A phenylalanine, flanked by a glutamine and an aspartate, sits in a short loop between two strands of this target, a BRCT domain-containing protein from Halobacteriales. The binder was a nanobody, numbered here sequentially along its chain. All structures and binding effects were computed rather than measured, so they may be mistaken.

Target sequence: MGTALTDSKEKPDTRLPMTYVSHTVRSLCRDPIPDETVRLVLTFGEDASSGKIAEAVESLGGEVVRELQFDRLLVEVDQSELDAVCELDGVTAVETDAVLDQT

Starting nanobody: QVQLQESGGGLVQAGGSLRLSCAASGRGFRLNYMGWFRQAPGKEREFVAAISMSSGYSNYADSVKGRFTISRDNAKNTVYLQMNSLKPEDTAVYYCAADTTDEYGNLSDYWGQGTQVTVSS

In silico complex, binder last:
């Protein structure tokens, strides 16, 4: 018996994670513009690794533009991949870069 | 440039409440996110809470969920941290932080001077 309690989950595993998806991202998921990218701000949880999330974005063909404060990443992905981005493990919120107040 | 000014810190008994404020001032910037970090003596600085200034989406460290609430007032470029049910382990210097975008699209990070919160048992 080497790992009984450490092999079981420390938290109840009876719920699916809830990811906040902004209204704008939800609209793009319904009607993505073919062959266009979008910049997203992804928020990740305390237990998530920014490196692992960056790898997942890149595996979808996206690009990490930069790290942001408050456990966030600015990424760029093809709009056809938005559903997959919203389902990434460790991602708790998905917003467009409009939240960065572009001029 | 942007300056952040915290207020509202102080001494409070366990179980009590405090409300921190942080006002951003300056010209030629927009606030993307504002939030709070804290640092107790001898410990690493840790995230407390953040809010998107445009959407209002908020997130919290697990240790403060249900007890702390972050809110914003965009007209005043200000965020608030309402801290309820305070515990001695909440004792720390609380730092305001902001992510900003300037008129040219450049992102910058800013930090306040910090305000001391002390929770006595």
């Amino acid at each position: 018996m080497g790992t009984a309690l450490t092999d079981s989950k420390e938290k109840p595993d009876t719920r699916l994670p809830m990811t906040y998806v902004s209204h704008t991202v939800r609209s793009l998921c319904r009607d993505p513009i073919p062959d266009e990218t979008v910049r997203l701000v992804l928020t990740f949880g305390e237990d998530a690794s920014s490196g692992k999330i960056a790898e997942a974005v890149e595996s979808l063909g996206g690009e990490v533009v930069r790290e942001l404060q408050f456990d966030r990443l600015l990424v760029e992905v093809d709009q056809s991949e938005l559903d997959a981005v919203c389902e990434l493990d460790g991602v708790t919120a998905v917003e467009t870069d409009a939240v960065l107040d572009q001029t | 440039q942007v300056q952040l000014q915290e207020s509202g810190g102080g001494l409070v008994q366990a179980g009590g409440s405090l409300r921190l404020s942080c006002a951003a001032s300056g010209r030629g910037f927009r606030l993307n996110y504002m939030g709070w970090f804290r640092q107790a003596p001898g410990k690493e600085r840790e995230f407390v809470a953040a809010i998107s200034m445009s959407s209002g989406y908020s997130n919290y460290a697990d240790s403060v969920k249900g007890r702390f609430t972050i809110s914003r007032d965009n007209a005043k470029n200000t965020v608030y941290l309402q801290m309820n049910s305070l515990k001695p382990e909440d004792t720390a210097v609380y730092y305001c932080a902001a992510d900003t975008t300037d008129e040219y699209g450049n992102l910058s990070d800013y930090w306040g001077q910090g305000t001391q919160v002390t929770v006595s048992s």

Every replacement was made in the nanobody, and each step was compared with the best design so far, which I call the reference. The starting design was the first reference and could not be placed on the target with confidence.

Step 1 combined N32Y in CDR1, S52E in CDR2 and D102N in CDR3, positions with no known partners. Against the reference, the variant lost on predicted affinity. Its placement was also uncertain, so contacts could not explain the loss.

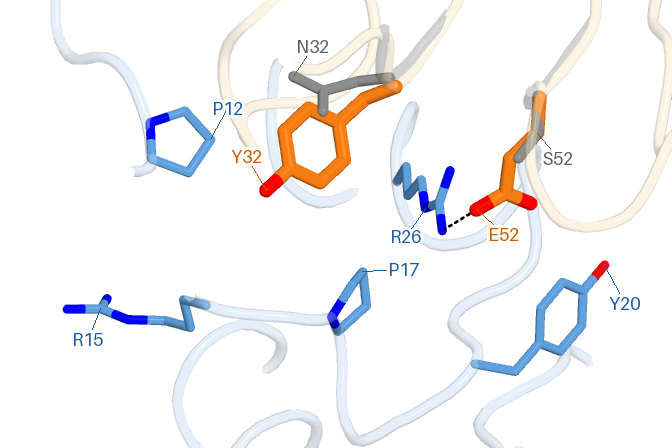
N32Y and S52E near target Arg15, Tyr20 and Arg26, with the old binder laid onto the new pose, old side chains gray, new ones orange and target residues blue. Only one of the repeated predictions is pictured each time, with dashes for its possible hydrogen bonds; a bond that most other predictions lack is treated as absent in the text.

Step 2 was L31K, exchanging a hydrophobic CDR1 residue for a positively charged one. Versus the reference, it was predicted to bind worse. Neither residue had reliable contacts to interpret.

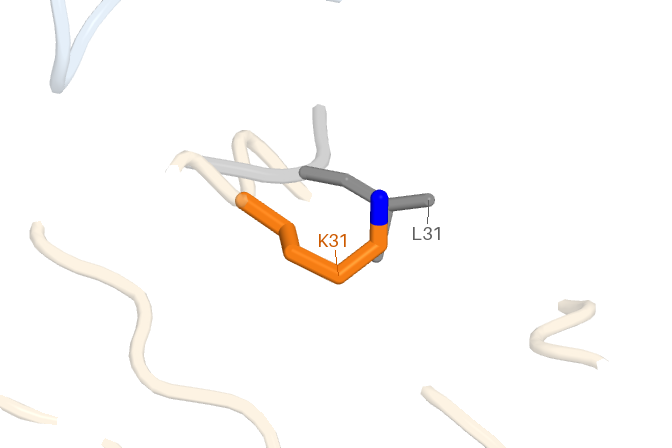
L31K, with no target residue close enough to draw.

Step 3 made one replacement in each loop: G35H, Y57N and D109V. Introducing them was expected to lower binding to the target. No dependable pose emerged, and the three effects could not be separated.

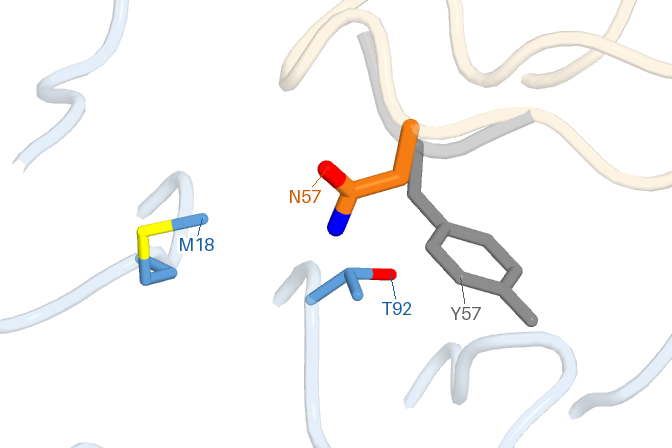
Y57N near target Met18 and Thr92, with the old binder laid onto the new pose.

Step 4 brought hydrophobic side chains into CDR2 and CDR3 with Y57I, A97L and D99W. Carrying these, the binder formed a weaker modelled interaction than the reference did. The added nonpolar surface did not settle it on a site.

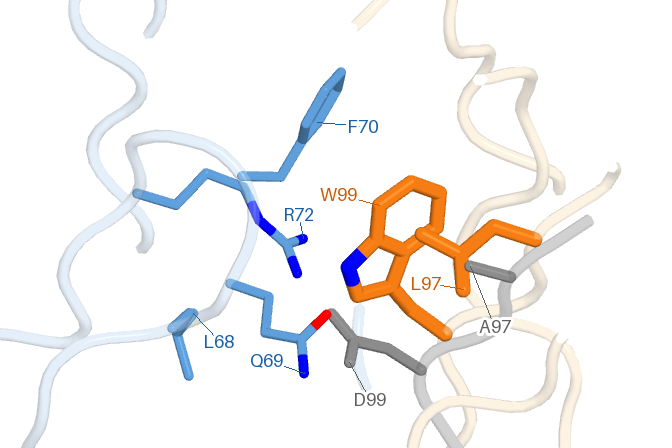
D99W and A97L near target Leu68, Gln69, Phe70 and Arg72.

Step 5 put two charges in CDR1, N32D and G35R, alongside A50L in CDR2. The predicted outcome was a loss of affinity. The pose remained unresolved, and the starting design stayed the reference.

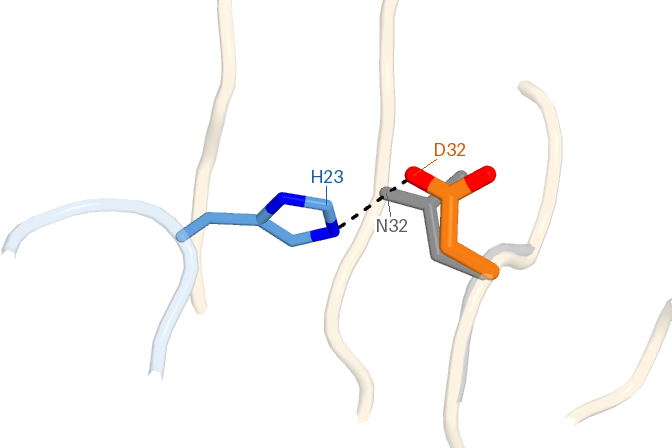
N32D near target His23, with the old binder laid onto the new pose.

Step 6 joined M53W in CDR2 with G105A and D109N in CDR3, again without known partners. Introducing them raised the predicted affinity greatly, and this became the reference. The nanobody now had a credible pose, in which its Asn109 lay against target Gln69 and hydrogen bonded to it. A neutral amide can both donate and accept hydrogen bonds, which may suit that glutamine. Trp53 and Ala105 made no lasting contact but could have shaped their loops, so no single replacement could take the credit.

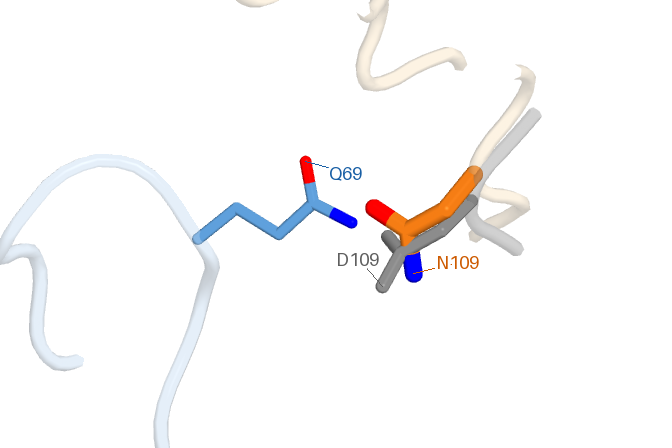
D109N beside target Gln69.

Step 7 was T101N in CDR3, where the threonine only grazed target Ala98 and Val99. Against the reference, the variant lost on computed affinity. The asparagine rested on target Val99 and new contacts appeared elsewhere, but CDR2 paid a price: binder Ser52 lost its hydrogen bond to target Arg72, and binder Tyr57 let go of target Thr43 and Thr92. Replacing the compact, branched threonine probably shifted how the nanobody sat.

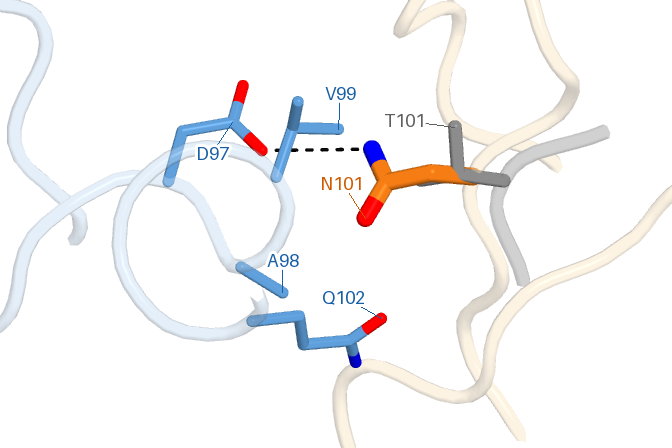
T101N with target Asp97, Ala98, Val99 and Gln102.

Step 8 combined S55G, Y57I and L107I. Binder Ser55 had touched target Tyr20 and hydrogen bonded to Glu95. Binder Tyr57 had covered target Tyr20, Thr43 and Ala93 while bonding to Thr92, and binder Leu107 had leaned on target Arg66. Versus the reference, the variant was predicted to bind far worse, and its pose became unreliable. Removing two hydroxyls and a broad ring from CDR2 was the likely cause, although the leucine replacement may have contributed.

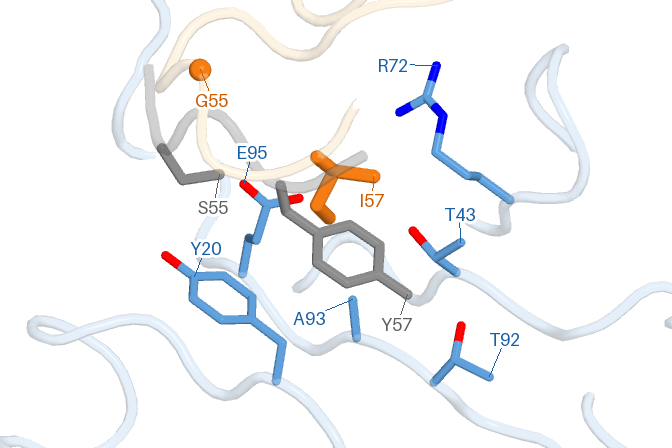
Y57I and S55G with target Tyr20, Thr43, Thr92, Ala93 and Glu95.

Step 9 was M34Y in CDR1, where the methionine just brushed target Phe70. Introducing it was expected to raise binding by a large margin, and the variant became the reference. The tyrosine packed against target Gln102 and hydrogen bonded to it. Its neighbours engaged too: binder Phe29 met target Thr103, the backbone of binder Leu31 bonded to target Gln102, and binder Asn32 bonded to the backbone of target Asp97. A rigid ring with a polar tip apparently helped CDR1 settle against the target's C-terminal tail.

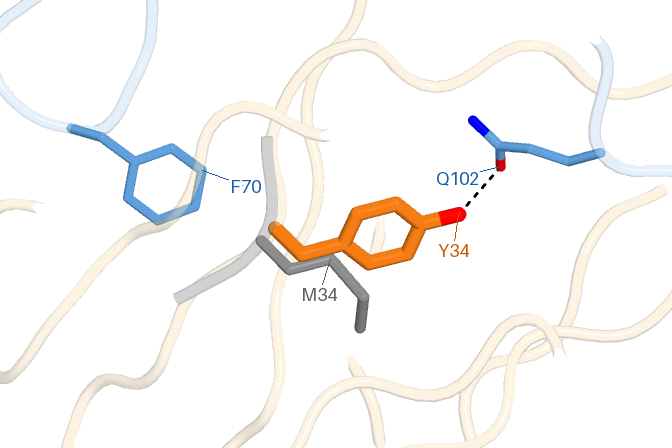
M34Y with target Phe70 and Gln102.

Step 10 was A98F in CDR3, at an alanine in marginal contact with target Gln69 and Phe70. Carrying it, the binder formed a much weaker modelled interaction. The new residue made a backbone hydrogen bond to target Gln69, but its ring found no packing partner there, and CDR1 lost its contacts with target Gln102 and Thr103. The bulk at the base of CDR3 may have disturbed the neighbouring loop.

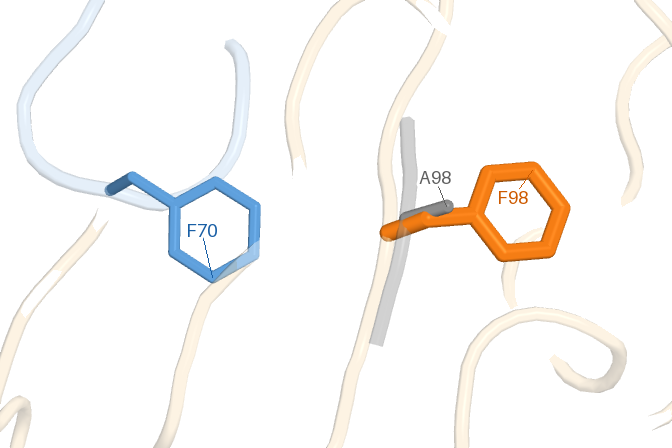
A98F near target Phe70.

Step 11 was E103D, shortening a CDR3 glutamate that formed a salt bridge with target Arg39. The predicted outcome was a loss of affinity. The aspartate held no stable contact, and CDR1 again released target Gln102 and Thr103. Since the charge was unchanged, the likely problem was reach: one methylene fewer left the carboxylate short of the arginine.

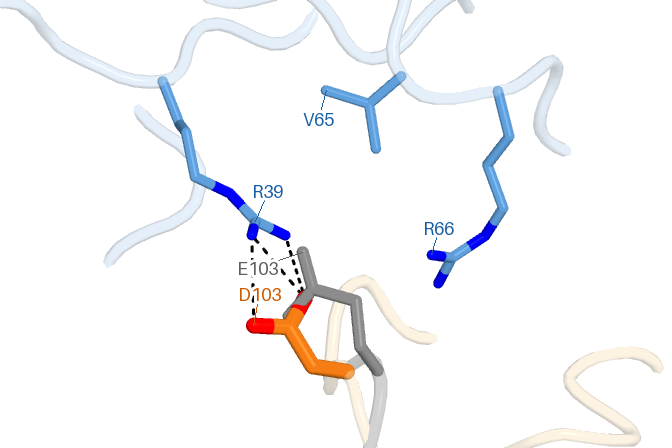
E103D with target Arg39, Val65 and Arg66.

Step 12 combined Y33H, D99E and L107E. Binder Tyr33 had packed against target Val41, Phe70 and Arg72, binder Asp99 had touched target Gln69 and bonded to its backbone, and binder Leu107 had by now only skimmed target Arg66. Introducing the three raised the predicted affinity, and they were carried forward.

His33 kept all of the tyrosine's partners, while Glu107 had no steady one. The longer Glu99 retained the backbone bond and also spread over target Leu68 and Phe70. Binder Thr101 gained packing on target Leu68 and a hydrogen bond to Asp97, though binder Phe29 left target Thr103. A closer CDR3 fit was a plausible explanation, but none of the replacements was tested alone.

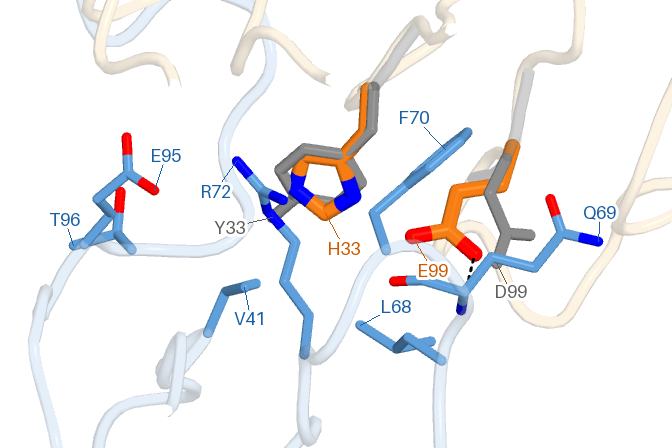
Y33H and D99E with target Val41, Leu68, Gln69, Phe70 and Arg72.

Step 13 enlarged two CDR2 residues and trimmed another with A50I, I51V and S54Y. Binder Ala50 had sat against target Phe70, Ile51 had grazed target Arg72, and Ser54 had bonded to the backbone of target Ala98. Against the reference, the variant lost heavily on predicted affinity and could no longer be placed reliably. Crowding at Phe70 and loss of the serine's bond were both possible causes.

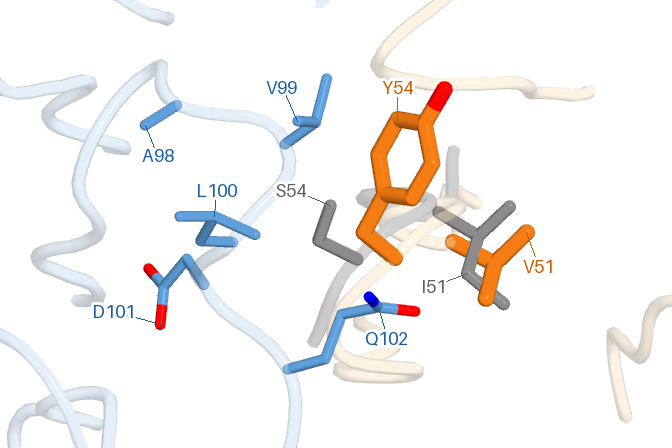
S54Y and I51V with target Ala98, Val99, Leu100, Asp101 and Gln102.

Step 14 restored three starting residues through H33Y, Y34M and W53M. Binder His33 had lain against target Val41, Phe70 and Arg72. Tyr34, no longer bonded to target Gln102 in this reference, only brushed target Phe70, and Trp53 brushed target Val99. Versus the reference, the variant was predicted to bind far worse.

Direct contacts changed little, with Met53 grazing target Leu100 instead. However, binder Ser52 lost its bond to target Arg72, binder Glu99 came off target Phe70, and binder Asp62 approached the similarly charged target Asp47. Together with step 9, this suggested that Tyr34, and perhaps Trp53, helped by positioning the loops.

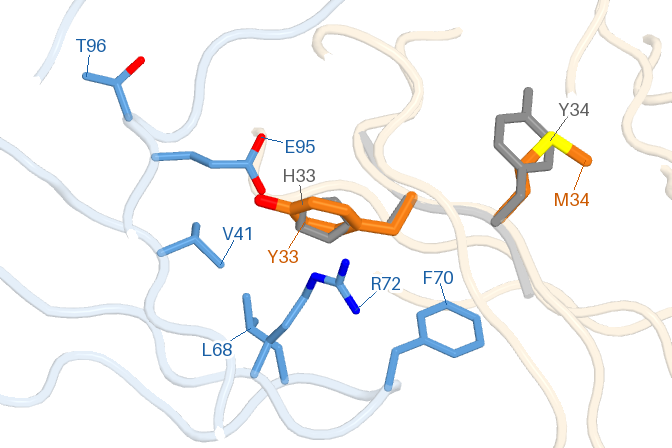
H33Y and Y34M with target Val41, Phe70 and Arg72, with the old binder laid onto the new pose.

Step 15 combined H33E, S52Q and S55I. Besides the histidine's packing, this involved binder Ser52, bonded to target Arg72 and Glu95, and binder Ser55, which touched target Tyr20 and also bonded to Glu95. Introducing the set was expected to lower binding sharply. No trustworthy pose remained. Losing the ring beside Phe70 and both small hydroxyls at Glu95 probably dismantled the centre of the interface, though their shares were unknown.

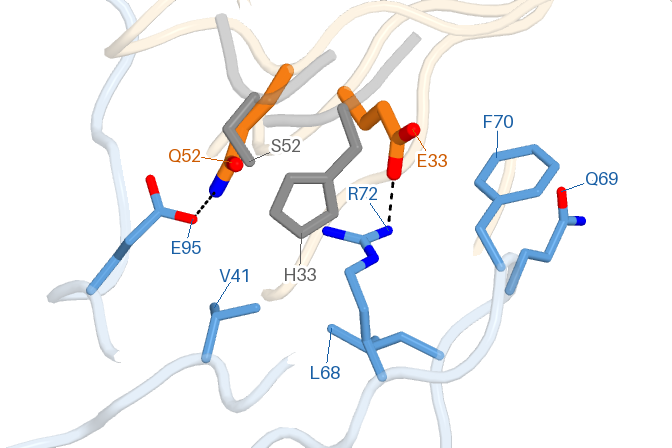
H33E and S52Q with target Val41, Phe70, Arg72 and Glu95.

Step 16 was T101F. In this reference the threonine nestled among target Leu68, Leu74 and Asp97, hydrogen bonding to Asp97 and, through its own backbone, to target Arg39. Carrying the phenylalanine, the binder formed a weaker computed interaction. The ring packed on target Val41, Leu68 and Asp97, but both hydrogen bonds disappeared, as did the salt bridge from binder Glu103. With asparagine also unfavorable earlier, the position seemed to prefer threonine's small, partly polar shape.

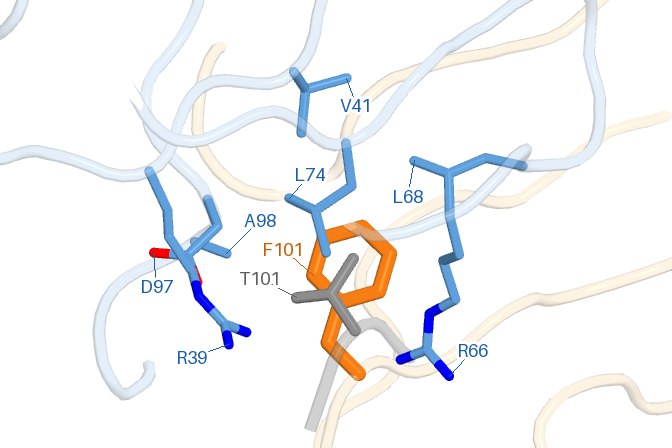
T101F with target Arg39, Val41, Leu68, Leu74 and Asp97.

Step 17 combined N32D, Y34F and S54Y. Binder Asn32 had bonded to the backbone of target Asp97 and packed on Val99, Tyr34 had brushed target Phe70, and Ser54 had bonded to the backbone of target Ala98. The predicted outcome was a loss of affinity. Phe34 kept its light contact, while Asp32 and Tyr54 merely rested on target Ala98, and CDR3 lost backbone bonds to target Arg66 and Arg39. Aspartate normally cannot donate a hydrogen bond as asparagine does, and tyrosine holds its hydroxyl much farther out than serine, so either may have hurt.

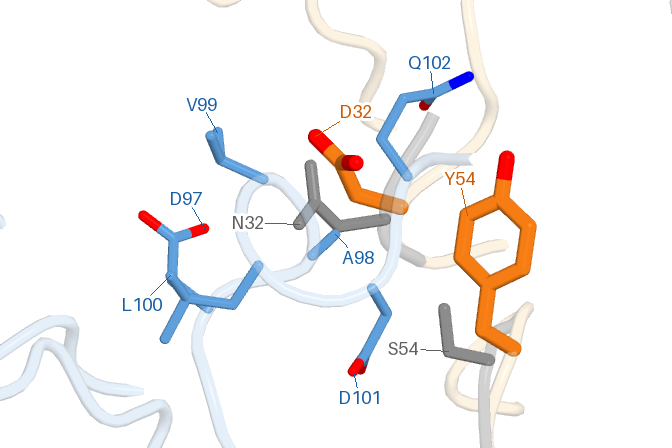
S54Y and N32D with target Asp97, Ala98, Val99 and Leu100.

Step 18 was N32W, replacing that same asparagine at target Asp97 and Val99 on its own. Introducing it lowered the predicted affinity greatly. The tryptophan lay against target Leu68 instead, and binder Thr101 lost its hydrogen bonds to target Arg39 and Asp97. The large ring probably intruded on space that CDR3 used, besides giving up the amide's bond.

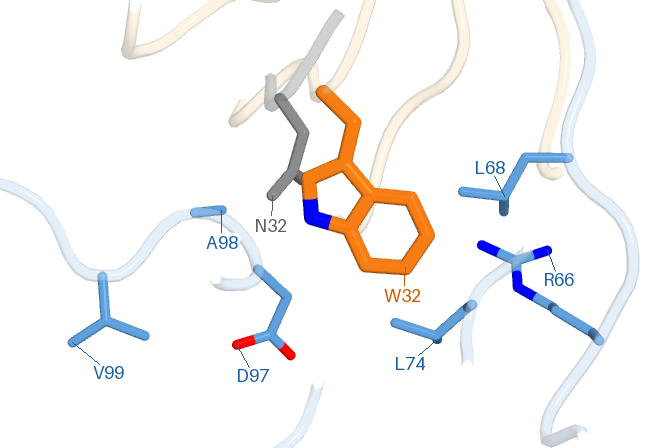
N32W with target Leu68, Leu74, Asp97 and Val99.

The best design overall was the one from step 12, carrying Y33H, M34Y, M53W, D99E, G105A, L107E and D109N. It had a confidently modelled interface and was predicted to bind far better than the start.

Final nanobody: QVQLQESGGGLVQAGGSLRLSCAASGRGFRLNHYGWFRQAPGKEREFVAAISWSSGYSNYADSVKGRFTISRDNAKNTVYLQMNSLKPEDTAVYYCAAETTDEYANESNYWGQGTQVTVSS

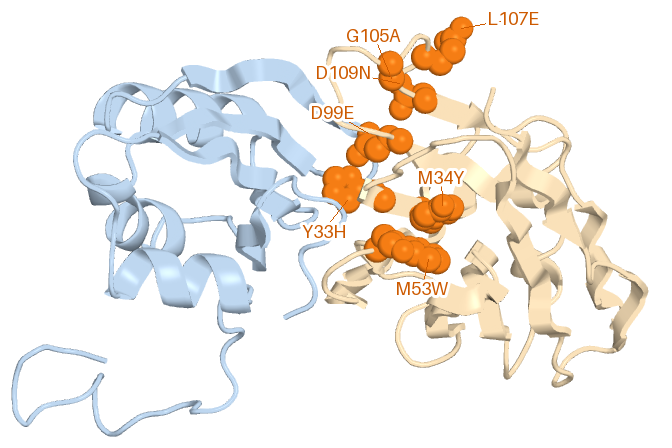
The whole final complex, with the target pale blue, the binder pale orange and side chains that differ from the start as orange spheres.

For this target, the predictions favored enclosing its Phe70. The nanobody did so with a ring at position 33, framework Phe37 and Phe47, small alanines at 50 and 97, and a long Glu99 that also bonded to the backbone of target Gln69, a residue further covered by binder Asn109.

Around that core, the predictions favored short hydrogen bonding side chains. Binder Ser52, Ser55 and Asn59 served target Arg72 and Glu95, while binder Asn32 and Ser54 held the target backbone at Asp97 and Ala98. Binder Tyr57 supplied a broad ring over target Tyr20, Thr43 and Ala93. CDR3 did best with threonine at 101 and a full-length glutamate at 103 to reach target Arg39. Tyrosine was favored at binder position 34 despite its slight final contact.

The predictions argued against bulky aromatics at binder positions 32, 98 and 101, against shortening Glu103 and, less specifically, against sets of replacements that removed the CDR2 hydroxyls. Binder Asp62 remained close to target Glu46, a possible repulsion that no step tested.